# Tuning an antibody Fv against a UPF0033 domain protein

The target is a UPF0033 domain-containing protein from Alphaproteobacteria.

Target sequence: MEKTDNETINWFFKLRMSFMTKVVDIIADYVINAEGLLCPMPVLKLAKKATQVEEGAVILLRATDPMSPLDSEHFCGKKGYEFLGVNVQKIENIEVFLIKIRVKNVKK

Starting Fv, with VH and VL each numbered sequentially: VH: QVQLVQSGAEVKKPGSSVKVSCKASGGTLSDYVYSWVRQAPGQGLEWMGSIVLLIDYENYAQKFQGRVTITADESTSTAYMELSSLRSEDTAVYYCARNDDNAMSHWGQGTLVTVSS VL: DIQMTQSPSSVSASVGDRVTITCRASQGISYYLNWYQQKPGKAPKLLIYAASNLQSGVPSRFSGSGSGTDFTLTISSLQPEDFATYYCQQPYSGPTFGQGTKVEIK

Predicted starting complex, target first:
């Protein structure tokens, strides 16, 4: 039975989210702690670190600002970096976003 | 140890524009949040906008949207605030500040802009 | 916009007194609240960030507390150099300041 475009889109998003759970298995080369910081600080710290690391390095950004996953994805799009995904970890009823990116296009 | 040094006082006519500079020494410019805050005589502090070059971030107070432009030049470590269509109520001291995390931890000395006919 | 309301507008106190300044946000801001000190003719100076964290170089007689909508700056033993105006500030994407509290020393 055919569903509406919105319901079909919602199903695809749910399937995509299920596959993105594998991002937790990607090992980060660097970890940045931006817990407790508000926009734009988490992405700024990510961007600073990205200028200091080697091609192909994976950075894990830990953040609690709910805008951070979207901001990080936009940042990757602008820089040509790979946005690997995000997982959510709960610690004492606080959601921590675990955002992973791969740095690319490093100029030597 | 970062120092923020602003350009000198200005006297402007209504309808004109002013561009205030803020030179950062002892640190890099592109990887910090720079904010502009003004203070009219005898009044409180009013945020105007912020910029971060490294991530192409700009945010302006709605009150100033369309009249304020904040820019920066990394090669000279200088931030700029330009306010157009000046009115007498724009007479104020204009401060630049650098945010460390989510607080304005470093401030310039301020620039008095006087708007009078 | 998140409005920040300080109380009192001014306070007159003696050296050694405990001075308390309050700040109320128009909506919940968790612990995201900063305090600044401004002396006449000078730029503001950061005292407290994230409600209760003392900025480096700030004397320990200054402290901050609160969360949600109600915040307090306390000067435990007022000194002559503490004559100034104090501002609270929320740092969300439309930062706003309180109207200021002037502390005068008798």
């Amino acid at each position: 039975m055919e569903k509406t475009d919105n319901e079909t889109i919602n199903w695809f998003f749910k399937l995509r989210m299920s596959f993105m759970t594998k991002v937790v298995d990607i090992i980060a080369d660097y970890v940045i702690n931006a817990e407790g910081l508000l926009c734009p600080m988490p992405v700024l710290k990510l961007a600073k670190k990205a200028t200091q690391v080697e091609e192909g390095a994976v950075i894990l950004l830990r953040a609690t600002d709910p805008m951070s996953p979207l901001d990080s994805e936009h940042f990757c799009g602008k820089k040509g970096y790979e946005f690997l995904g995000v997982n959510v970890q709960k610690i004492e009823n606080i959601e921590v976003f675990l955002i992973k990116i791969r740095v690319k296009n490093v100029k030597k | 140890q970062v120092q923020l040094v602003q350009s000198g006082a200005e006297v402007k006519k209504p309808g004109s524009s002013v561009k205030v500079s803020c030179k950062a020494s002892g640190g890099t410019l592109s990887d910090y949040v720079y904010s502009w805050v003004r203070q009219a005589p005898g009044q409180g502090l009013e945020w105007m906008g912020s910029i971060v070059l490294l991530i192409d971030y700009e945010n302006y107070a709605q009150k100033f949207q369309g009249r304020v432009t904040i820019t920066a030049d990394e090669s000279t470590s200088t931030a700029y605030m330009e306010l157009s269509s000046l009115r007498s109520e724009d007479t104020a001291v204009y401060y630049c500040a650098r945010n460390d995390d989510n607080a304005m931890s470093h401030w310039g000395q301020g620039t008095l802009v006087t708007v009078s006919s | 916009d998140i409005q920040m309301t300080q109380s009192p507008s001014s306070v007159s106190a003696s050296v050694g007194d405990r001075v308390t300044i309050t700040c109320r946000a128009s909506q919940g801001i968790s612990y995201y609240l900063n305090w600044y000190q401004q002396k006449p003719g000078k730029a503001p100076k950061l005292l407290i960030y994230a409600a209760s964290n003392l900025q480096s170089g700030v004397p320990s007689r200054f402290s901050g507390s609160g969360s949600g909508t109600d915040f307090t700056l306390t000067i435990s033993s007022l000194q002559p150099e503490d004559f100034a105006t104090y501002y609270c500030q929320q740092p969300y994407s439309g930062p706003t300041f309180g109207q200021g509290t002037k502390v005068e020393i008798k």

All structures here are predictions, and every effect on binding is computed from them rather than measured.

## 1. What happens with VH Y32D + N102G?

Predicted affinity falls steeply, so the starting design remains the baseline. There, VH Y32 only grazes target L44 and K48, while VH N102 lies against target L38 and hydrogen-bonds to its backbone. The variant cannot be placed reliably on the target. Glycine has no side chain to make that bond, a plausible cause, though the new charge at VH 32 could also matter.

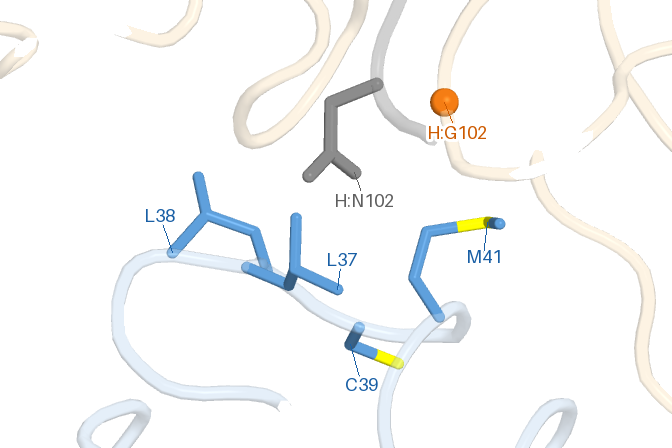
VH N102G near target L37, L38, C39 and M41, with the old side chain gray, the new one orange and target residues blue. Here and below, any dashes link polar atoms that lie close in one sampled model; the text follows the consensus of the predictions, so the two can differ.

## 2. How does VH I55L + D101M fare?

Predicted binding is weaker, and the baseline stays. Leucine at VH 55 still meets target V43, L44 and F75, and methionine at VH 101 still meets target L37. The losses lie elsewhere: VH V33 leaves target P40, and VL Y32 no longer rests against target G36. One or both new shapes may disturb their neighbors.

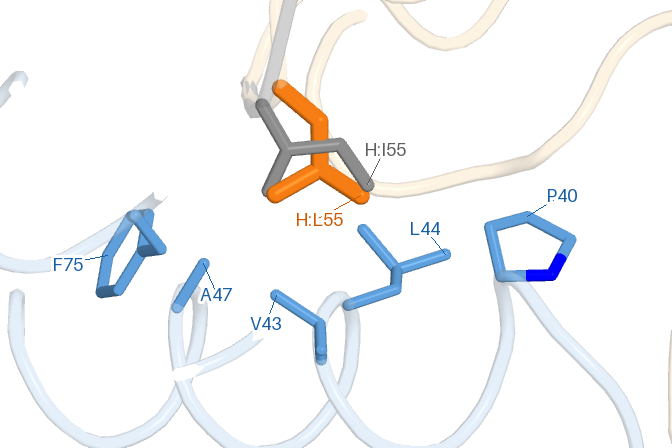
VH I55L beside target P40, V43, L44, A47 and F75.

## 3. What would you expect from VH D31E + S105A?

The pair comes out ahead in the prediction and becomes the baseline. Glutamate at VH 31 lies against target K48, as aspartate did, while neither residue at VH 105 makes a lasting target contact. A longer acidic side chain might reach the lysine more comfortably, but these contacts do not explain the gain, and neither replacement can take the credit alone.

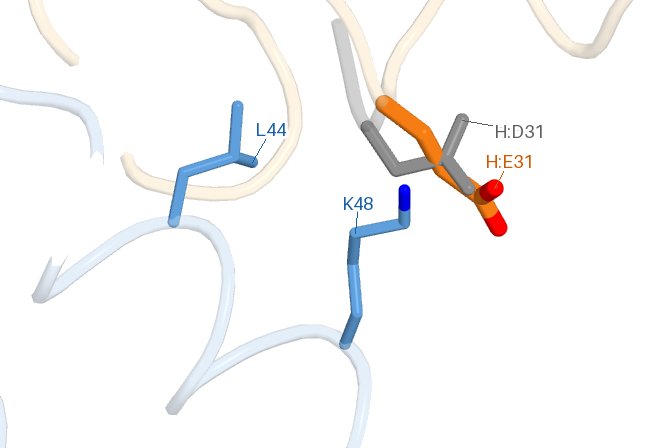
VH D31E with target L44 and K48.

## 4. What does VH D101V do?

The modelled interface deteriorates sharply, and aspartate stays. VH D101 sits against target L37, whereas valine only brushes target L37 and M41. Nearby, target L38 loses VL Y92 and picks up VL P91. A hydrophobic neighbor need not call for a hydrophobic partner: aspartate's shape or polarity may help position CDR-H3.

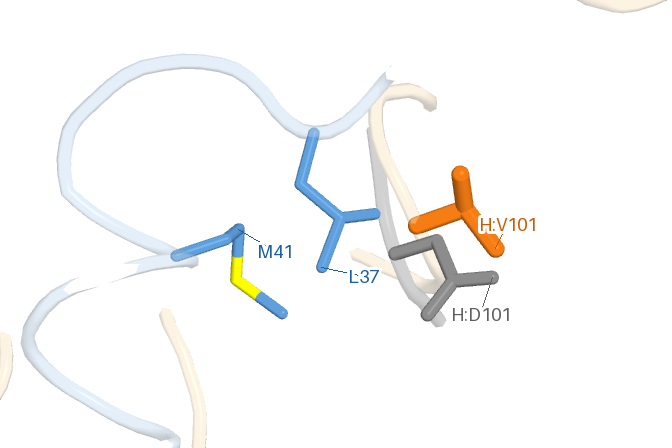
VH D101V next to target L37 and M41.

## 5. Does VH Y57L make a difference?

Predicted affinity is about the same, so the baseline is kept. Leucine covers target P40 as tyrosine did, suggesting that the aromatic ring is dispensable. VH D101 gains a salt bridge to target K45, while VH N102 loses its contact with target L37 and its hydrogen bond to the target G36 backbone. These changes may offset each other.

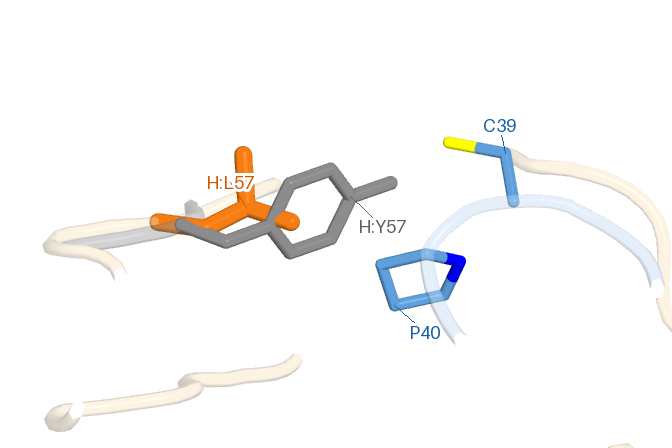
VH Y57L alongside target C39 and P40.

## 6. And VL P91F, in the light chain?

The prediction is essentially level, and the replacement is not adopted. Phenylalanine rests on target L38, which proline only skimmed, and VH D101 pairs with target K45. However, VH N102 and VL Y32 both lose their hydrogen bonds to the target G36 backbone, and VH N102 leaves target L37. The new contacts seem to come at the price of old ones.

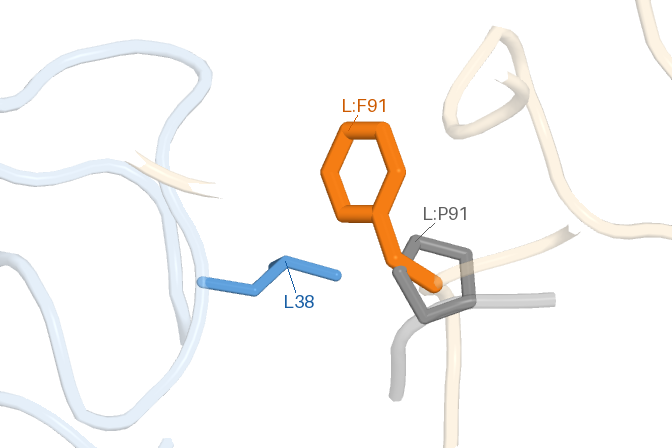
VL P91F with target L38.

## 7. What follows from VH L54F?

This variant is expected to be a weaker binder, so leucine stays. Phenylalanine keeps leucine's contacts with target L44, A47 and K48 and adds target T51. Yet VH I55 loses target V43 and F75, and VL Y32 loses its hydrogen bond to target G36. The larger ring probably reaches along the helix at the expense of its neighbor's fit.

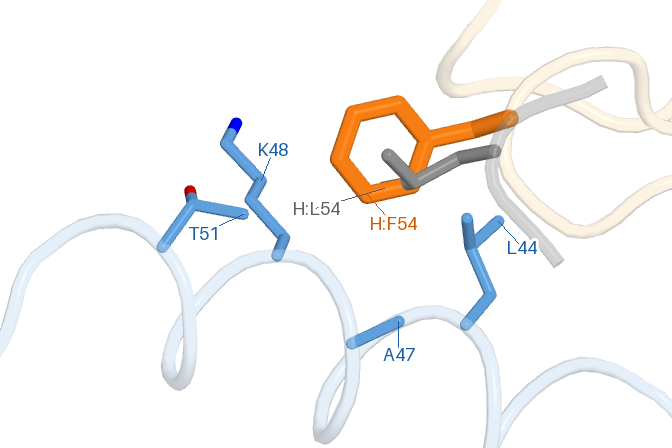
VH L54F beside target L44, A47, K48 and T51.

## 8. How does VH V33M compare?

Predicted affinity rises, and VH M33 joins VH E31 and A105 in the baseline. Methionine touches target P40 just as valine did, and now VH I55 reaches that proline too. A longer, flexible nonpolar side chain may let CDR-H1 and CDR-H2 close more snugly around the proline ring.

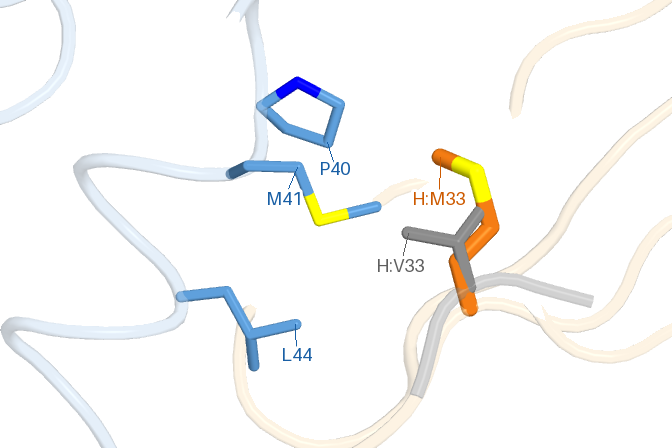
VH V33M near target P40, M41 and L44.

## 9. Where does VH M33T + VL Y92F land?

It lands far behind in the prediction and is dropped. Threonine only grazes target P40 and M41, where methionine sat against the proline. At VL 92, phenylalanine preserves tyrosine's contact with target L38. The short, polar threonine is therefore the likelier cause, although losing the tyrosine hydroxyl is not tested separately.

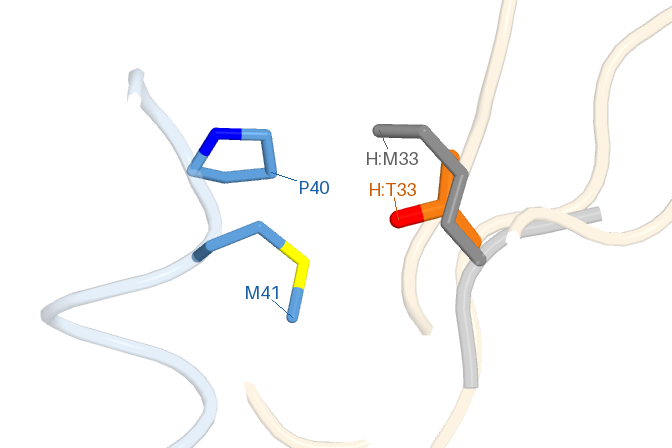
VH M33T with target P40 and M41.

## 10. What about VH M33V + D101I?

Predicted binding is much weaker, and the baseline holds. Valine at VH 33 still meets target P40, but VH I55 no longer does, reversing trial 8. Isoleucine at VH 101 only brushes target L37 and M41, and target L38 again trades VL Y92 for VL P91, as in trial 4. Both replacements probably contribute.

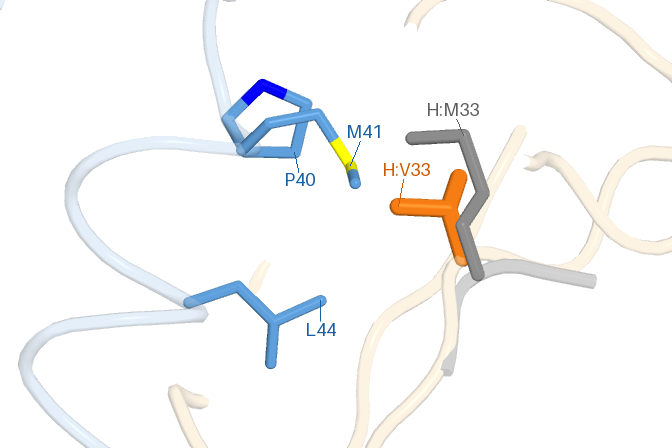
VH M33V next to target P40, M41 and L44.

## 11. What is the effect of VH D56L + N102T?

Predicted affinity falls, and neither replacement is kept. VH D56 forms a salt bridge with target K78, whereas the uncharged leucine finds no stable partner. Threonine at VH 102 still touches target L38, but lacks asparagine's contact with target L37 and its hydrogen bonds to the backbone of target G36 and L38. Polar interactions vanish at both sites, so either could be responsible.

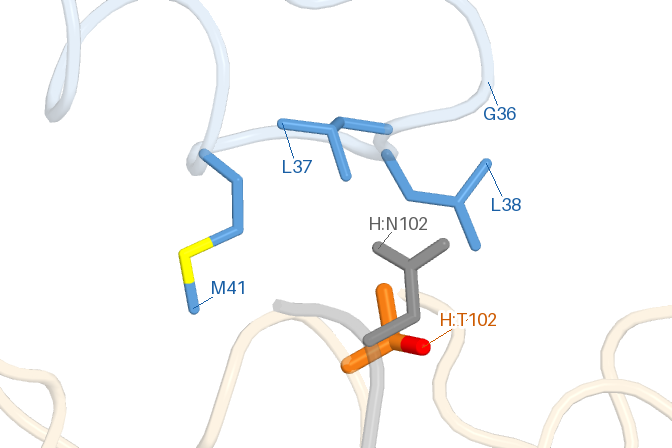
VH N102T beside target G36, L37, L38 and M41.

## 12. How much does VH N102D change things?

The modelled interface deteriorates greatly, so asparagine stays. Aspartate is similar in size, but lacks the amide group that can donate hydrogen bonds to backbone carbonyls. It leaves the target loop from G36 to L38 for a salt bridge with target K45, and the Fv shifts position.

VH E31 moves from target K48 to a salt bridge with target K79, and VH L54 loses target L44 and A47. VH M33 gains target L44 and VH V52 gains target P40, but the new contacts apparently cannot make up for the old arrangement.

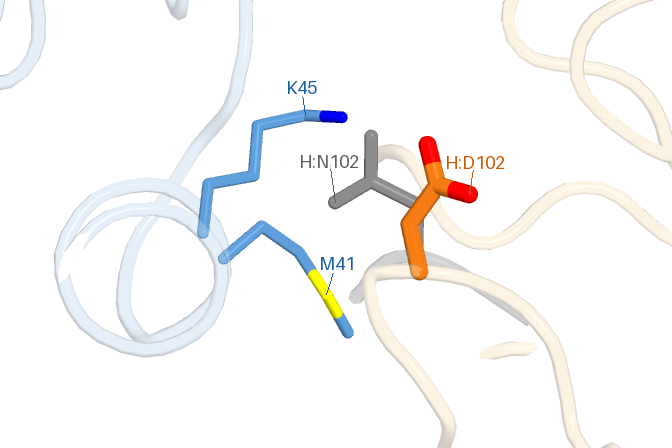
VH N102D near target M41 and K45, with the old binder superimposed on the new pose.

## 13. What comes of VH Y32T?

Predicted binding hardly moves, and the baseline is retained. Tyrosine skims target L44 and K48, and threonine skims only L44. As in trial 5, VH D101 gains target K45 while VH N102 loses target G36 and L37. This tolerance points toward VH N102G as the problem in trial 1, though threonine cannot tell us how aspartate behaves at VH 32.

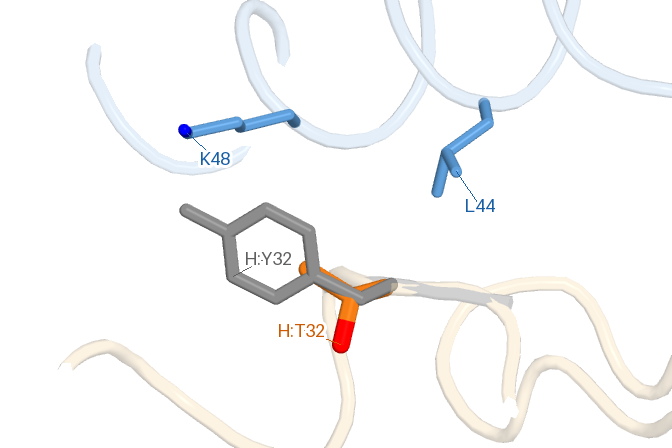
VH Y32T with target L44 and K48.

## 14. How does the interface respond to VH N99G + D101A?

Predicted affinity falls a long way, and the pair is set aside. VH 99 has no persistent target contact before or after. Alanine at VH 101 trades aspartate's hold on target L37 for glancing contact with target L37 and M41, while VL P91 settles against target L38. This echoes valine and isoleucine, so their branching is unlikely to be the whole explanation. Glycine may also loosen the loop.

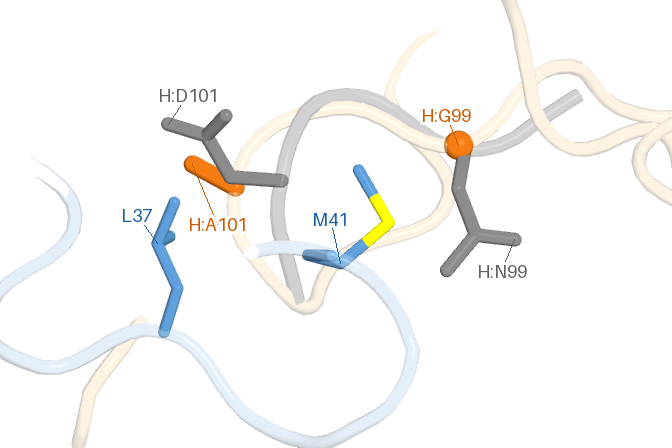
VH N99G + D101A near target L37 and M41.

## 15. Which way does VH I55F go?

It is expected to be a much weaker binder, and isoleucine stays. Both side chains touch target P40, V43, L44 and F75. With phenylalanine, however, VH V52 and L54 lose target L44, while VL P91 gains target L38. The ring may prop CDR-H2 away from the helix. Together with the less clear-cut leucine result in trial 2, this suggests that shape matters here as well as hydrophobicity.

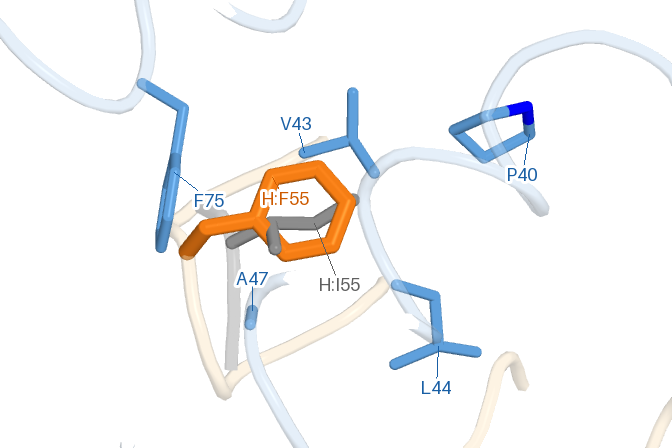
VH I55F among target P40, V43, L44, A47 and F75.

## 16. What does VL Q55H bring?

The prediction is about even, so the baseline stands. Neither glutamine nor histidine at this CDR-L2 position makes sustained contact with the target, which probably explains the indifference.

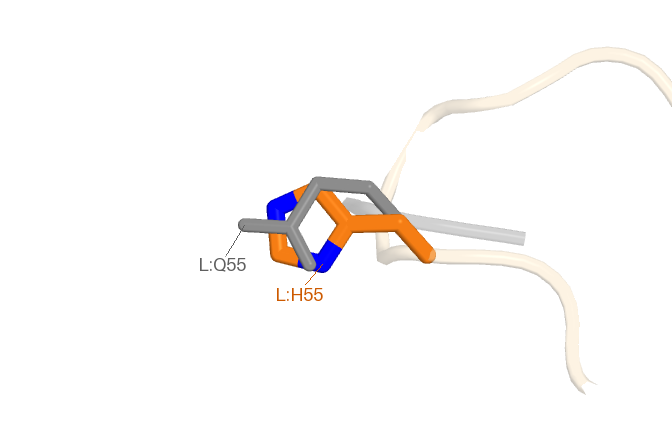
VL Q55H, with no target residue near enough to draw.

## 17. What happens with VH N102S + VL Y31I?

The pair comes out behind in the prediction and is not carried forward. Serine only grazes target L38, losing asparagine's backbone hydrogen bonds and close fit along the target loop. Isoleucine at VL 31 loses tyrosine's faint contact with target G36. Serine's shorter reach is the more likely cause, though the two replacements are not separated.

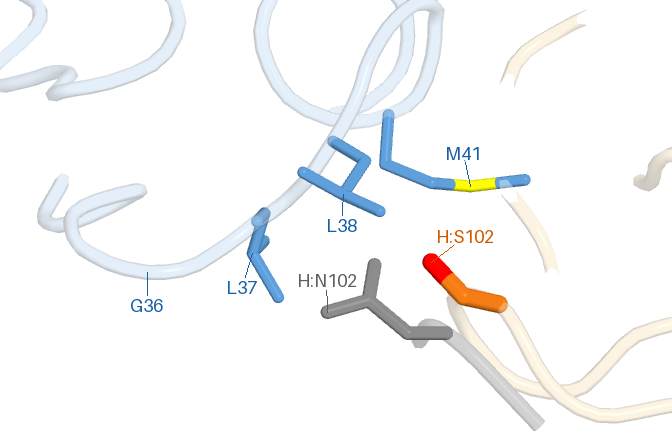
VH N102S beside target G36, L37, L38 and M41.

## What does this target want from a binder?

The best design is the baseline from trial 8, carrying VH D31E + V33M + S105A. Its predicted binding is much stronger than that of the starting Fv, and its interface is modelled with confidence.

Final sequence: VH: QVQLVQSGAEVKKPGSSVKVSCKASGGTLSEYMYSWVRQAPGQGLEWMGSIVLLIDYENYAQKFQGRVTITADESTSTAYMELSSLRSEDTAVYYCARNDDNAMAHWGQGTLVTVSS VL: DIQMTQSPSSVSASVGDRVTITCRASQGISYYLNWYQQKPGKAPKLLIYAASNLQSGVPSRFSGSGSGTDFTLTISSLQPEDFATYYCQQPYSGPTFGQGTKVEIK

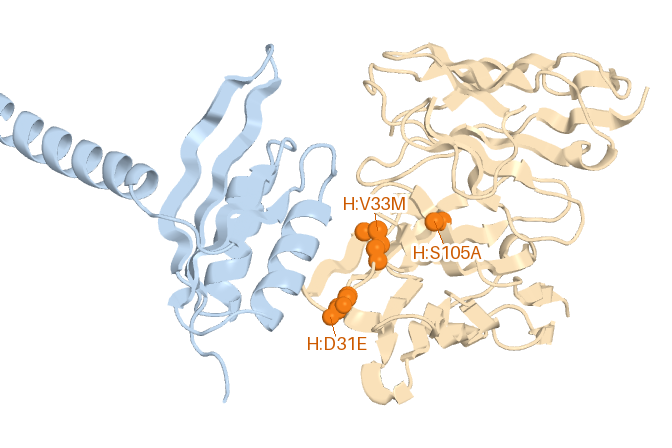
The final complex, with the target pale blue, the binder pale orange and side chains that differ from the start as orange spheres.

The predictions favor well-fitted aliphatic side chains over the target's nonpolar patch of P40, V43, L44, A47 and F75: methionine at VH 33, with VH V52, L54 and I55. VH 57 can cover target P40 with either tyrosine or leucine. Acidic VH E31 and D56 meet target K48 and K78, respectively, although neither position is tested alone.

Along the target loop from G36 to L38, the predictions favor asparagine at VH 102 for backbone hydrogen bonds and aspartate at VH 101 against target L37. The aromatic VL Y32 and Y92 flank target L38, and VL Y32 also bonds to the target G36 backbone.

They argue against phenylalanine at VH 54 or 55, nonpolar residues at VH 101, removing the amide at VH 102, and short side chains at VH 33. An added contact or salt bridge brings no predicted gain here when it displaces the existing helix contacts or backbone hydrogen bonds.